# Mutations in an antibody Fv directed at a Listeria heme-degrading monooxygenase

The target is the ABM domain of a heme-degrading monooxygenase from Listeria monocytogenes serovar 1/2a. Its site comprises helical surfaces, a strand and adjoining loops, and mixes acidic and hydrophobic side chains. All structures here are modeled, and every effect on binding is a prediction, not a measurement.

Target sequence: VVVFEYIHLRDEEIPIFLQMYQRASLHFSETPGLQSTKLTKAMNMNKFLIISFWDSEVFFHDWKKSPLSKEITNIMRKNNTQSGFSHE

Starting Fv: VH: QVQLVQSGAEVKKPGSSVKVSCKASGGTFSIHQNSWVRQAPGQGLEYLGWIVAKHDYTKYNEKFKGRVTITADKSTSTAYMELSSLRSEDTAVYYCARIDYSYDYFGPPKHYWGQGTMVTVSS VL: DVVMTQSPLSLPVTLGQPASISCRSSQSLLDSNGINRLYWFQQRPGQSPRRLIYKASIRDSGVPDRFSGSGSGTDFTLKISRVEAEDVGVYYCMQNLYHRYTFGQGTKLEIK

Co-folded model of the target and the binder:
């Protein structure tokens, strides 16, 4: 299962978001069902895309409920950022 | 403190099945990845598969797919591994191992291993 | 599947001397976040395995600092700076790409 998360940030929010994502990435090898994940940035924009591969979508939903995922989501929520996902 | 306690040693005939249990004490059970690894006498470690009981989701080493079945019982915090159509080369110590998913994102998830279960397959 | 190859398979060492164990994978273990999905385990005689090193180079809690891991991609090394009697056992590398785990053959460390 492939999940796409679209993230739009204001300039002042980017440093803390990147710091939190980097901290989360240190745990990705141990996250249940997470095969791989990648953070990308759209050129010339404050838009980010997280592409993640999961054994099943149920593990992605478990991840979204975790404290670390919620800290990242709180940044997006404060900034009126929306995330989305799709299956392959 | 989490402990993984496995069922006792078994002697089996070729063609039969064995089911090894792994009971967790302490902490939560259903969200964690419970894995099975075996070690033939004088040999290295070989991965069999894992289960996450919350979702009843299993992933198997293809070498054993069709012969291995991994299950879990949330009410007793126990994982099971069943190996069918036993052969003499299945003689091994079978370990359960568990990675505890932790909400402490500043430290590594803990790993636990059971004491091992010797399964002997003899004709 | 990813094949993990260790060398040497047998490693006699004099107490207090360094030891080095090599592990090679058939494909890169470096994930898209720059993390090497490589682990080292120790199995003392008659005991279950225990994790020593995760992410190629990070010592697990309670692991003495004489143990160190290094390497990236396909080539990895476990070093013991000064071997102690308690270090006797078999050492395994393991990969965790896509949650389809494979182990090296093991390296038996002995005191000569």
């Amino acid at each position: 299962v492939v999940v796409f998360e679209y993230i739009h940030l204001r300039d002042e929010e980017i440093p803390i978001f990147l710091q939190m994502y980097q901290r989360a990435s240190l745990h990705f090898s141990e996250t249940p069902g997470l095969q791989s994940t990648k953070l990308t940035k759209a050129m010339n924009m404050n838009k980010f895309l997280i592409i993640s591969f999961w054994d099943s979508e149920v593990f992605f939903h478990d991840w979204k409920k975790s404290p670390l995922s919620k800290e990242i989501t709180n940044i997006m929520r404060k900034n009126n950022t929306q995330s989305g996902f799709s299956h392959e | 403190q989490v402990q993984l306690v496995q069922s006792g040693a078994e002697v089996k005939k070729p063609g039969s099945s064995v089911k090894v249990s792994c009971k967790a004490s302490g902490g939560t059970f259903s969200i964690h990845q419970n894995s099975w690894v075996r070690q033939a006498p004088g040999q290295g470690l070989e991965y069999l598969g894992w289960i996450v009981a919350k979702h009843d989701y299993t992933k198997y080493n293809e070498k054993f797919k069709g012969r291995v079945t991994i299950t879990a019982d949330k009410s007793t915090s126990t994982a099971y591994m069943e190996l069918s159509s036993l052969r003499s080369e299945d003689t091994a110590v079978y370990y359960c191992a568990r990675i505890d998913y932790s909400y402490d994102y500043f430290g590594p998830p803990k790993h636990y291993w059971g004491q091992g279960t010797m399964v002997t397959v003899s004709s | 599947d990813v094949v993990m190859t260790q060398s040497p398979l047998s490693l006699p060492v004099t107490l207090g001397q360094p030891a080095s164990i090599s592990c090679r994978s058939s494909q890169s273990l470096l994930d898209s976040n720059g993390i090497n999905r490589l682990y080292w385990f120790q199995q003392r005689p008659g005991q279950s395995p225990r994790r020593l090193i995760y992410k190629a180079s990070i010592r697990d809690s309670g692991v003495p600092d004489r143990f160190s891991g290094s390497g990236s991609g396909t080539d990895f090394t476990l070093k013991i700076s000064r071997v102690e009697a308690e270090d006797v056992g078999v050492y395994y590398c393991m990969q965790n790409l896509y949650h389809r785990y494979t182990f090296g053959q093991g390296t038996k460390l002995e005191i000569k």

Numbering is sequential along each chain. Antibody residues are marked heavy or light, and unmarked residues belong to the target. Each variant is built on and compared with the reference, the best design so far.

(1) Light Asn33 to Tyr replaces a CDR-L1 residue that hydrogen-bonds to Tyr21 and the Thr37 backbone and rests against Ser25 and Phe28. The mutation is predicted to weaken binding. Tyrosine keeps these contacts and adds a bond to the Leu39 backbone, but heavy Pro109 loses contact with Glu30, so the larger ring may shift the fit elsewhere.

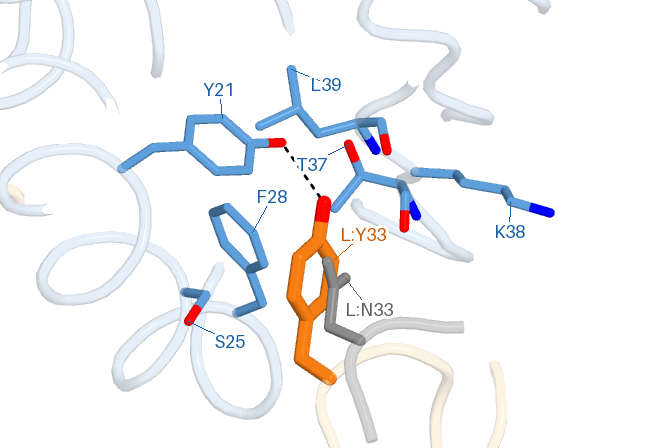
Light Asn33 to Tyr near Tyr21, Phe28 and Thr37, with the old side chain gray, the new one orange and target residues blue. Here and below, any dashes link polar atoms that lie close in one sampled model; the text counts only contacts that most of the models share.

(2) This variant combines heavy Ile99 to His, light Ser32 to Leu, light Tyr39 to His and light Lys55 to Ile. The isoleucine grazes Glu30, while the light residues hydrogen-bond to the Thr37 backbone, Glu30 and the Leu26 backbone, respectively. The set is predicted to be neutral and is not kept. All three bonds disappear, perhaps offset by new ones from heavy His99 to Glu30 and from heavy Tyr105 to Arg23 and the Met20 backbone.

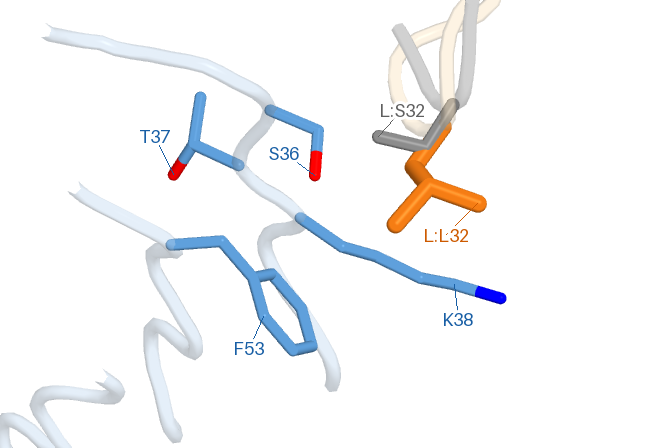
Light Ser32 to Leu beside Thr37 and Lys38.

(3) Heavy Tyr105 to Phe removes the hydroxyl from a CDR-H3 residue whose backbone bonds to His27. Predicted binding is about the same, and the reference stands. The bond persists, as expected of a main-chain interaction, suggesting that the hydroxyl is dispensable.

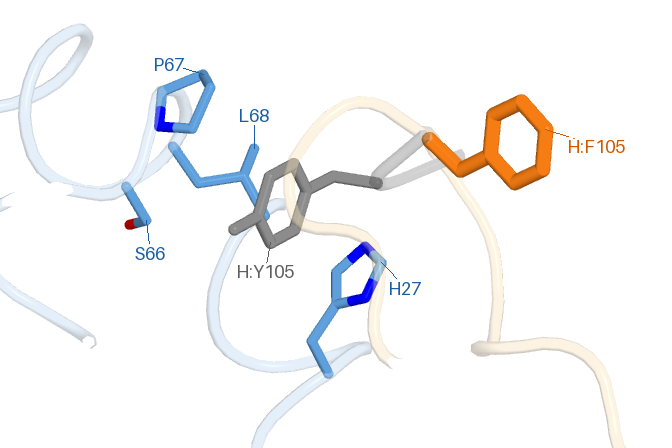
Heavy Tyr105 to Phe near His27 and Leu68.

(4) Heavy Gly107 to Tyr accompanies light Arg37 to Tyr and light His99 to Ser. The glycine skims His27, the arginine lies against Ser29, and the histidine contacts Gly33 and bonds to the Leu34 backbone. The calculation strongly disfavors the variant and yields no reliable binding geometry. Crowding by the new rings or loss of the histidine's contacts could be responsible.

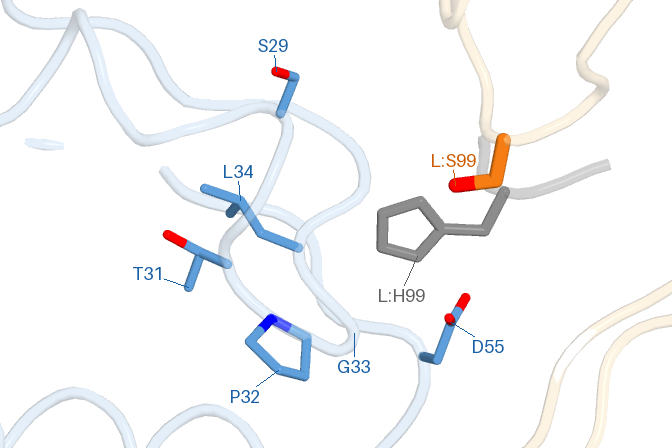
Light His99 to Ser near Gly33, Leu34 and Asp55.

(5) The mutations are heavy Ile99 to Arg, heavy Tyr101 to Phe and light Ile35 to Val. The heavy isoleucine grazes Glu30, the tyrosine covers Thr31 and Pro32, and the light isoleucine brushes Ser25 and Leu26. The variant is predicted to bind more tightly and becomes the reference. Arginine forms a salt bridge with Glu30, phenylalanine sits against Glu30 and Pro32, and valine remains peripheral. Charge pairing is a plausible source of the gain, although it is not tested alone.

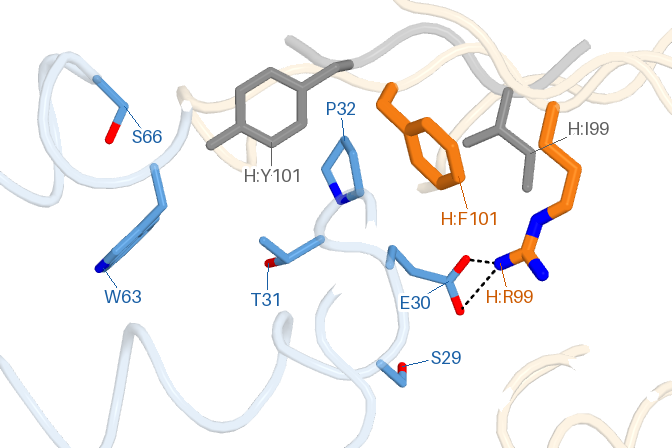
Heavy Tyr101 to Phe and heavy Ile99 to Arg around Glu30, Thr31 and Pro32.

(6) Heavy Tyr105 to Phe joins light Arg37 to Lys, light Tyr98 to Phe and light His99 to Asn. In the reference, the heavy tyrosine contacts His27 and Leu68, the arginine meets Ser29 and the Gln35 backbone, the light tyrosine grazes Gln35, and the histidine engages Gly33, Leu34 and Asp55. The combination is predicted to be deleterious. Lysine and asparagine preserve their predecessors' hydrogen bonds, and although some packing shifts, the contacts offer no clear explanation.

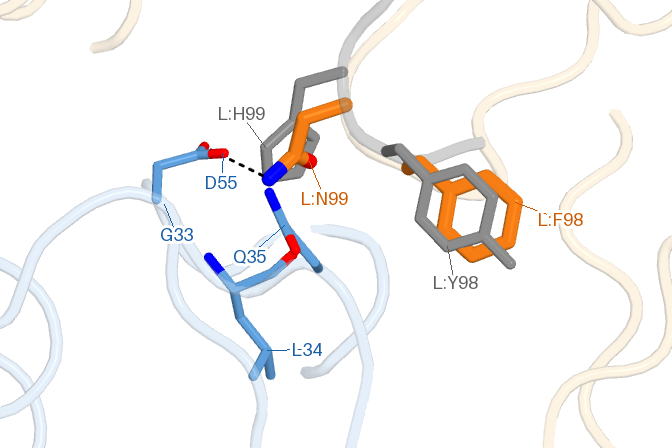
Light His99 to Asn and light Tyr98 to Phe near Leu34, Gln35 and Asp55.

(7) Heavy Trp50 to Tyr and heavy Tyr57 to Met are made with light Ser32 to Thr. The tryptophan just reaches Asp55, the tyrosine bonds to the Asp55 backbone and lies over Ser56 and Phe59, and the serine bonds to the Thr37 backbone. Binding is predicted to be much weaker, with no dependable pose. Methionine has neither the ring nor the hydroxyl of heavy Tyr57, a possible cause that cannot be separated from the other mutations.

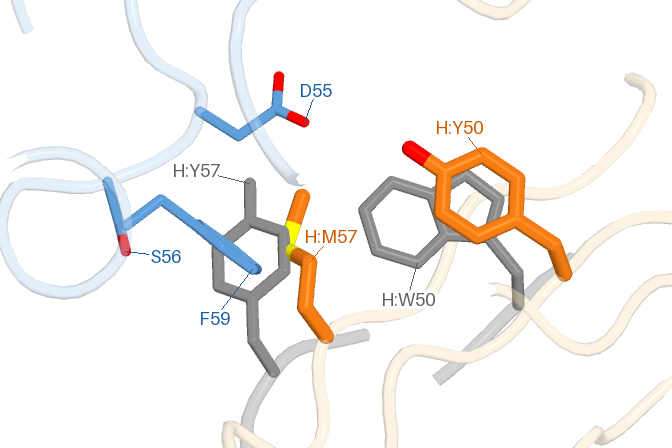
Heavy Tyr57 to Met and heavy Trp50 to Tyr beside Asp55, Ser56 and Phe59.

(8) This variant carries heavy His55 to Lys, heavy Tyr57 to Trp, heavy Pro109 to His and light Lys55 to Ser. The original histidine and tyrosine share Phe59 and bond to Asp62 and the Asp55 backbone, respectively. The proline contacts Glu30, and the lysine bonds to the Leu26 backbone. The mutations are predicted to weaken binding greatly, and the Fv cannot be placed with confidence. Disruption of the close CDR-H2 fit may contribute.

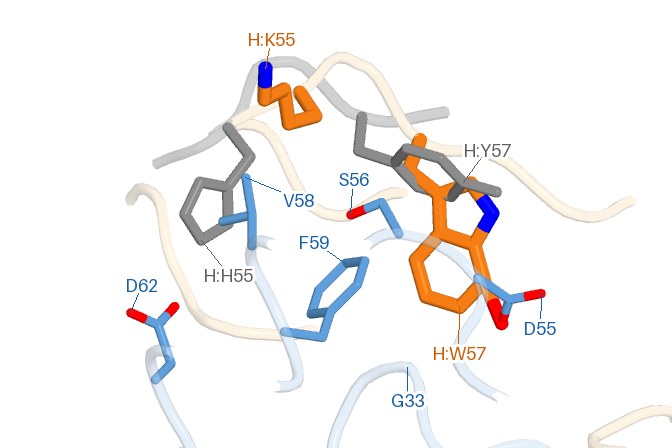
Heavy Tyr57 to Trp and heavy His55 to Lys near Asp55, Phe59 and Asp62.

(9) Light His99 to Asn is made alone, replacing a ring that rests on Gly33 and Leu34 and bonds to Asp55 and the Leu34 backbone. It is slightly favored by the calculation and is carried forward. The smaller amide keeps both bonds, which may matter more here than ring packing, and heavy Phe106 gains contact with Ala24 and His27. The loss in variant 6 therefore probably arises from its other mutations or from the combination.

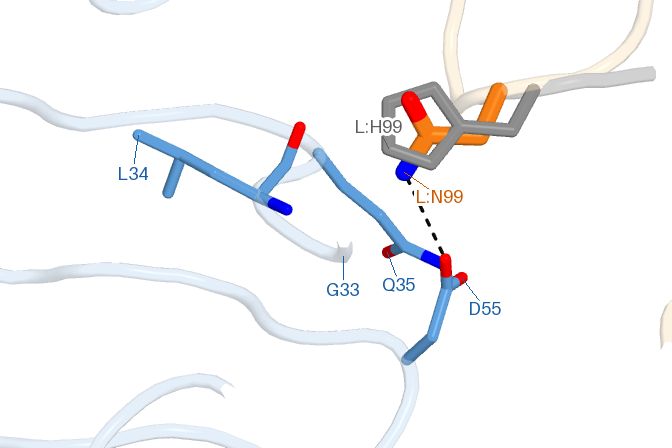
Light His99 to Asn beside Gly33, Leu34 and Asp55.

(10) Heavy Tyr105 to Phe, heavy Gly107 to Val and heavy His111 to Trp alter CDR-H3. The first two residues brush Leu68 and His27, respectively, and the third has no stable target contact. The variant is predicted to bind more weakly. The new phenylalanine meets Arg23, His27 and Leu68, while heavy Phe106 loses Ala24 and His27. Tryptophan stays off the target, so added bulk may act by reshaping the loop.

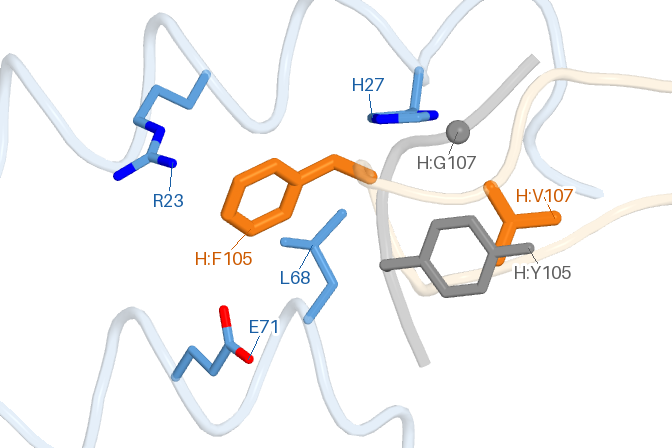
Heavy Tyr105 to Phe and heavy Gly107 to Val near Arg23, His27 and Leu68, with the reference overlaid on the new pose.

(11) Heavy Tyr105 to Phe and heavy Gly107 to Val, both at marginal contacts, now accompany heavy Phe106 to Gly, which removes a ring lying against Arg23, Ala24, His27 and Leu68. The predicted effect is neutral, leaving the reference in place. Glycine makes no lasting contact, but heavy Phe105 reaches Met20, Arg23, Leu68 and Glu71 and may substitute for the missing ring.

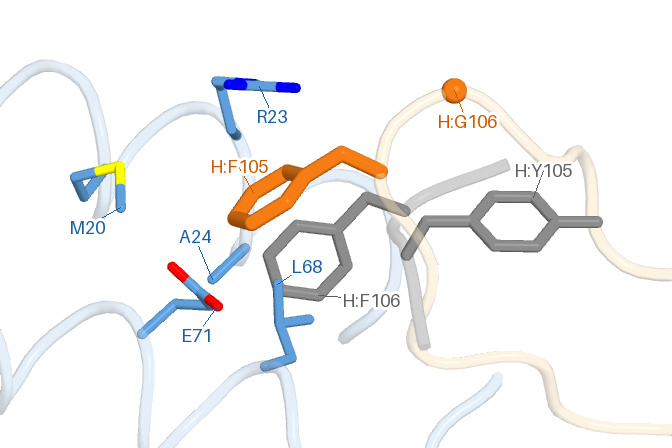
Heavy Tyr105 to Phe and heavy Phe106 to Gly near Met20, Arg23 and Leu68, with the reference overlaid on the new pose.

(12) Heavy Ser30 to Asp, heavy Phe106 to Gly and heavy Pro109 to Ser change a noncontacting residue, the ring against Arg23 and His27, and the proline against Glu30. The calculation shows no clear preference, and the reference is retained. Heavy Ser109 hydrogen-bonds to Glu30, and heavy Tyr105 gains Arg23 and Glu71, possibly compensating for the lost ring.

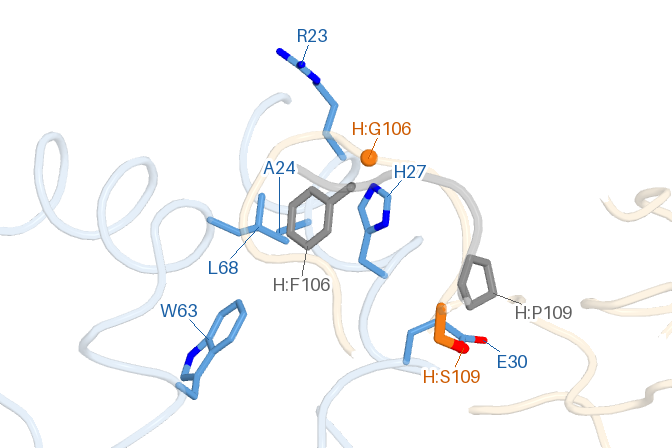
Heavy Phe106 to Gly and heavy Pro109 to Ser near Arg23, His27 and Glu30.

(13) Heavy Asn34 to Asp, heavy Asp104 to Glu and heavy Tyr105 to Phe are combined with light Tyr98 to Glu. The asparagine has no stable target contact, and the others only graze Pro67, Leu68 and the Gln35/Asp55 pair, respectively. The set is predicted to strengthen binding and becomes the reference. None of the new side chains engages the target firmly, although heavy Ile31 gains contact with Pro32 and Asp62. The direct contacts do not explain the gain, which may reflect altered charge or loop shape.

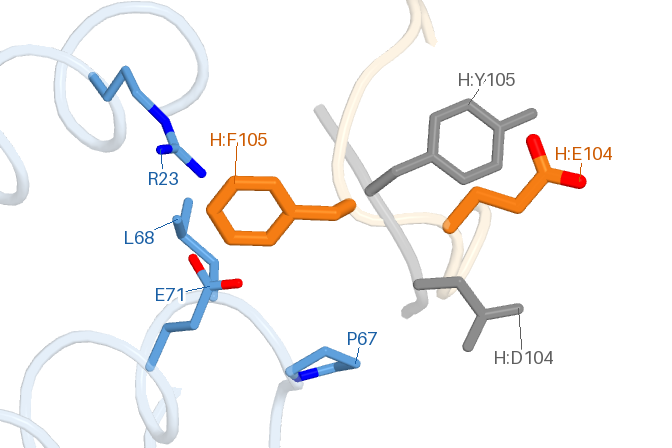
Heavy Tyr105 to Phe and heavy Asp104 to Glu with Arg23, Pro67 and Leu68.

(14) Heavy His55 to Val, heavy Pro109 to Arg and light Glu98 to His come together. The old histidine contacts Val58 and Phe59 and bonds to Asp62, the proline abuts Glu30, and the glutamate skims Gln35 and Asp55. The variant is predicted to be strongly deleterious, and its pose is uncertain. Valine cannot supply the Asp62 bond and arginine may crowd the Glu30 region, but neither effect is isolated.

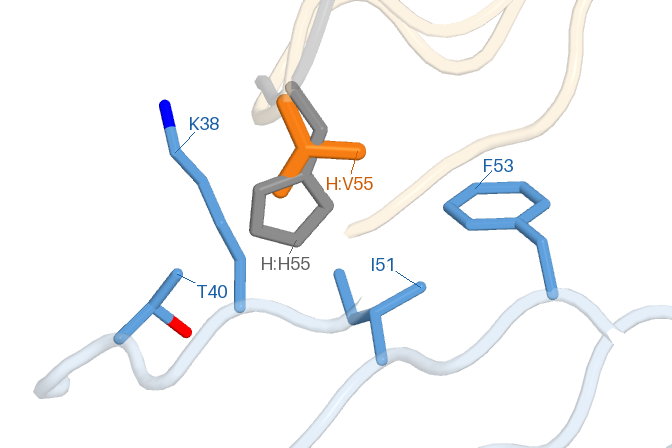
Heavy His55 to Val with Lys38, Thr40, Ile51 and Phe53, the reference being overlaid on the new pose.

(15) Heavy Pro109 to Ser alone replaces the ring resting against Glu30. The mutation is predicted to be neutral and is not adopted. Serine bonds to Glu30 through both backbone and side chain, while light Tyr39 loses its own bond to that residue, suggesting an exchange of partners with little net benefit.

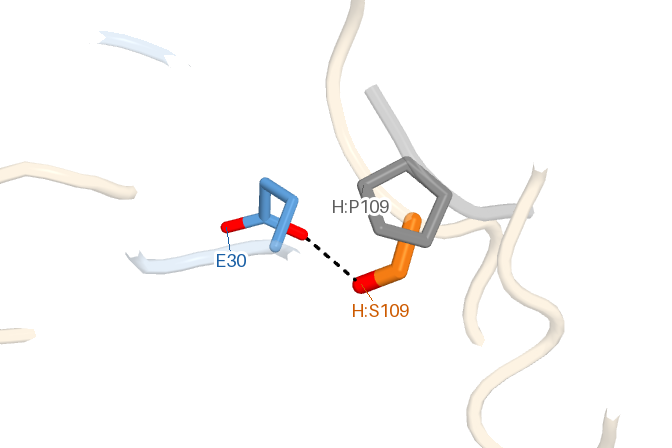
Heavy Pro109 to Ser beside Glu30.

Variant 13 is the best design overall and is predicted to bind far more tightly than the starting Fv, with moderate confidence in its modeled interface. It carries heavy Asp34, Arg99, Phe101, Glu104 and Phe105, together with light Val35, Glu98 and Asn99.

Final Fv: VH: QVQLVQSGAEVKKPGSSVKVSCKASGGTFSIHQDSWVRQAPGQGLEYLGWIVAKHDYTKYNEKFKGRVTITADKSTSTAYMELSSLRSEDTAVYYCARRDFSYEFFGPPKHYWGQGTMVTVSS VL: DVVMTQSPLSLPVTLGQPASISCRSSQSLLDSNGVNRLYWFQQRPGQSPRRLIYKASIRDSGVPDRFSGSGSGTDFTLKISRVEAEDVGVYYCMQNLENRYTFGQGTKLEIK

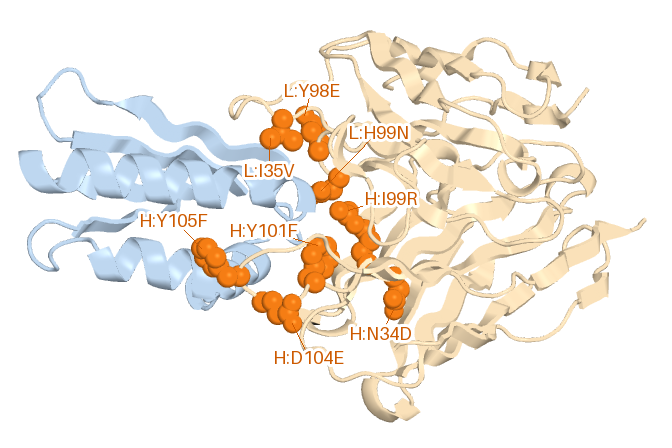
The final complex, with the target pale blue, the Fv pale orange and side chains that differ from the start as orange spheres.

The predictions favor a binder that pairs the target's acidic residues with positive charges and covers the neighboring hydrophobic surface with rings. At Glu30 and Pro32, this means heavy Arg99 and heavy Phe101, supported by light Tyr39 and a small residue, proline or serine, at heavy 109. Around Phe59, heavy His55 and heavy Tyr57 supply rings that also hydrogen-bond, while heavy Lys54 and heavy Lys59 pair with Asp62 and Asp55. The light chain bonds to the target backbone through small polar residues at positions 32, 33, 96 and 99, and through light Arg37 and light Lys55.

The calculation tolerates losing the ring at heavy 106 in variants that retain one at heavy 105. It disfavors tyrosine at light 33 and every combination tried that replaces heavy His55, heavy Tyr57 or light Arg37, so these three are best preserved, although none is tested alone.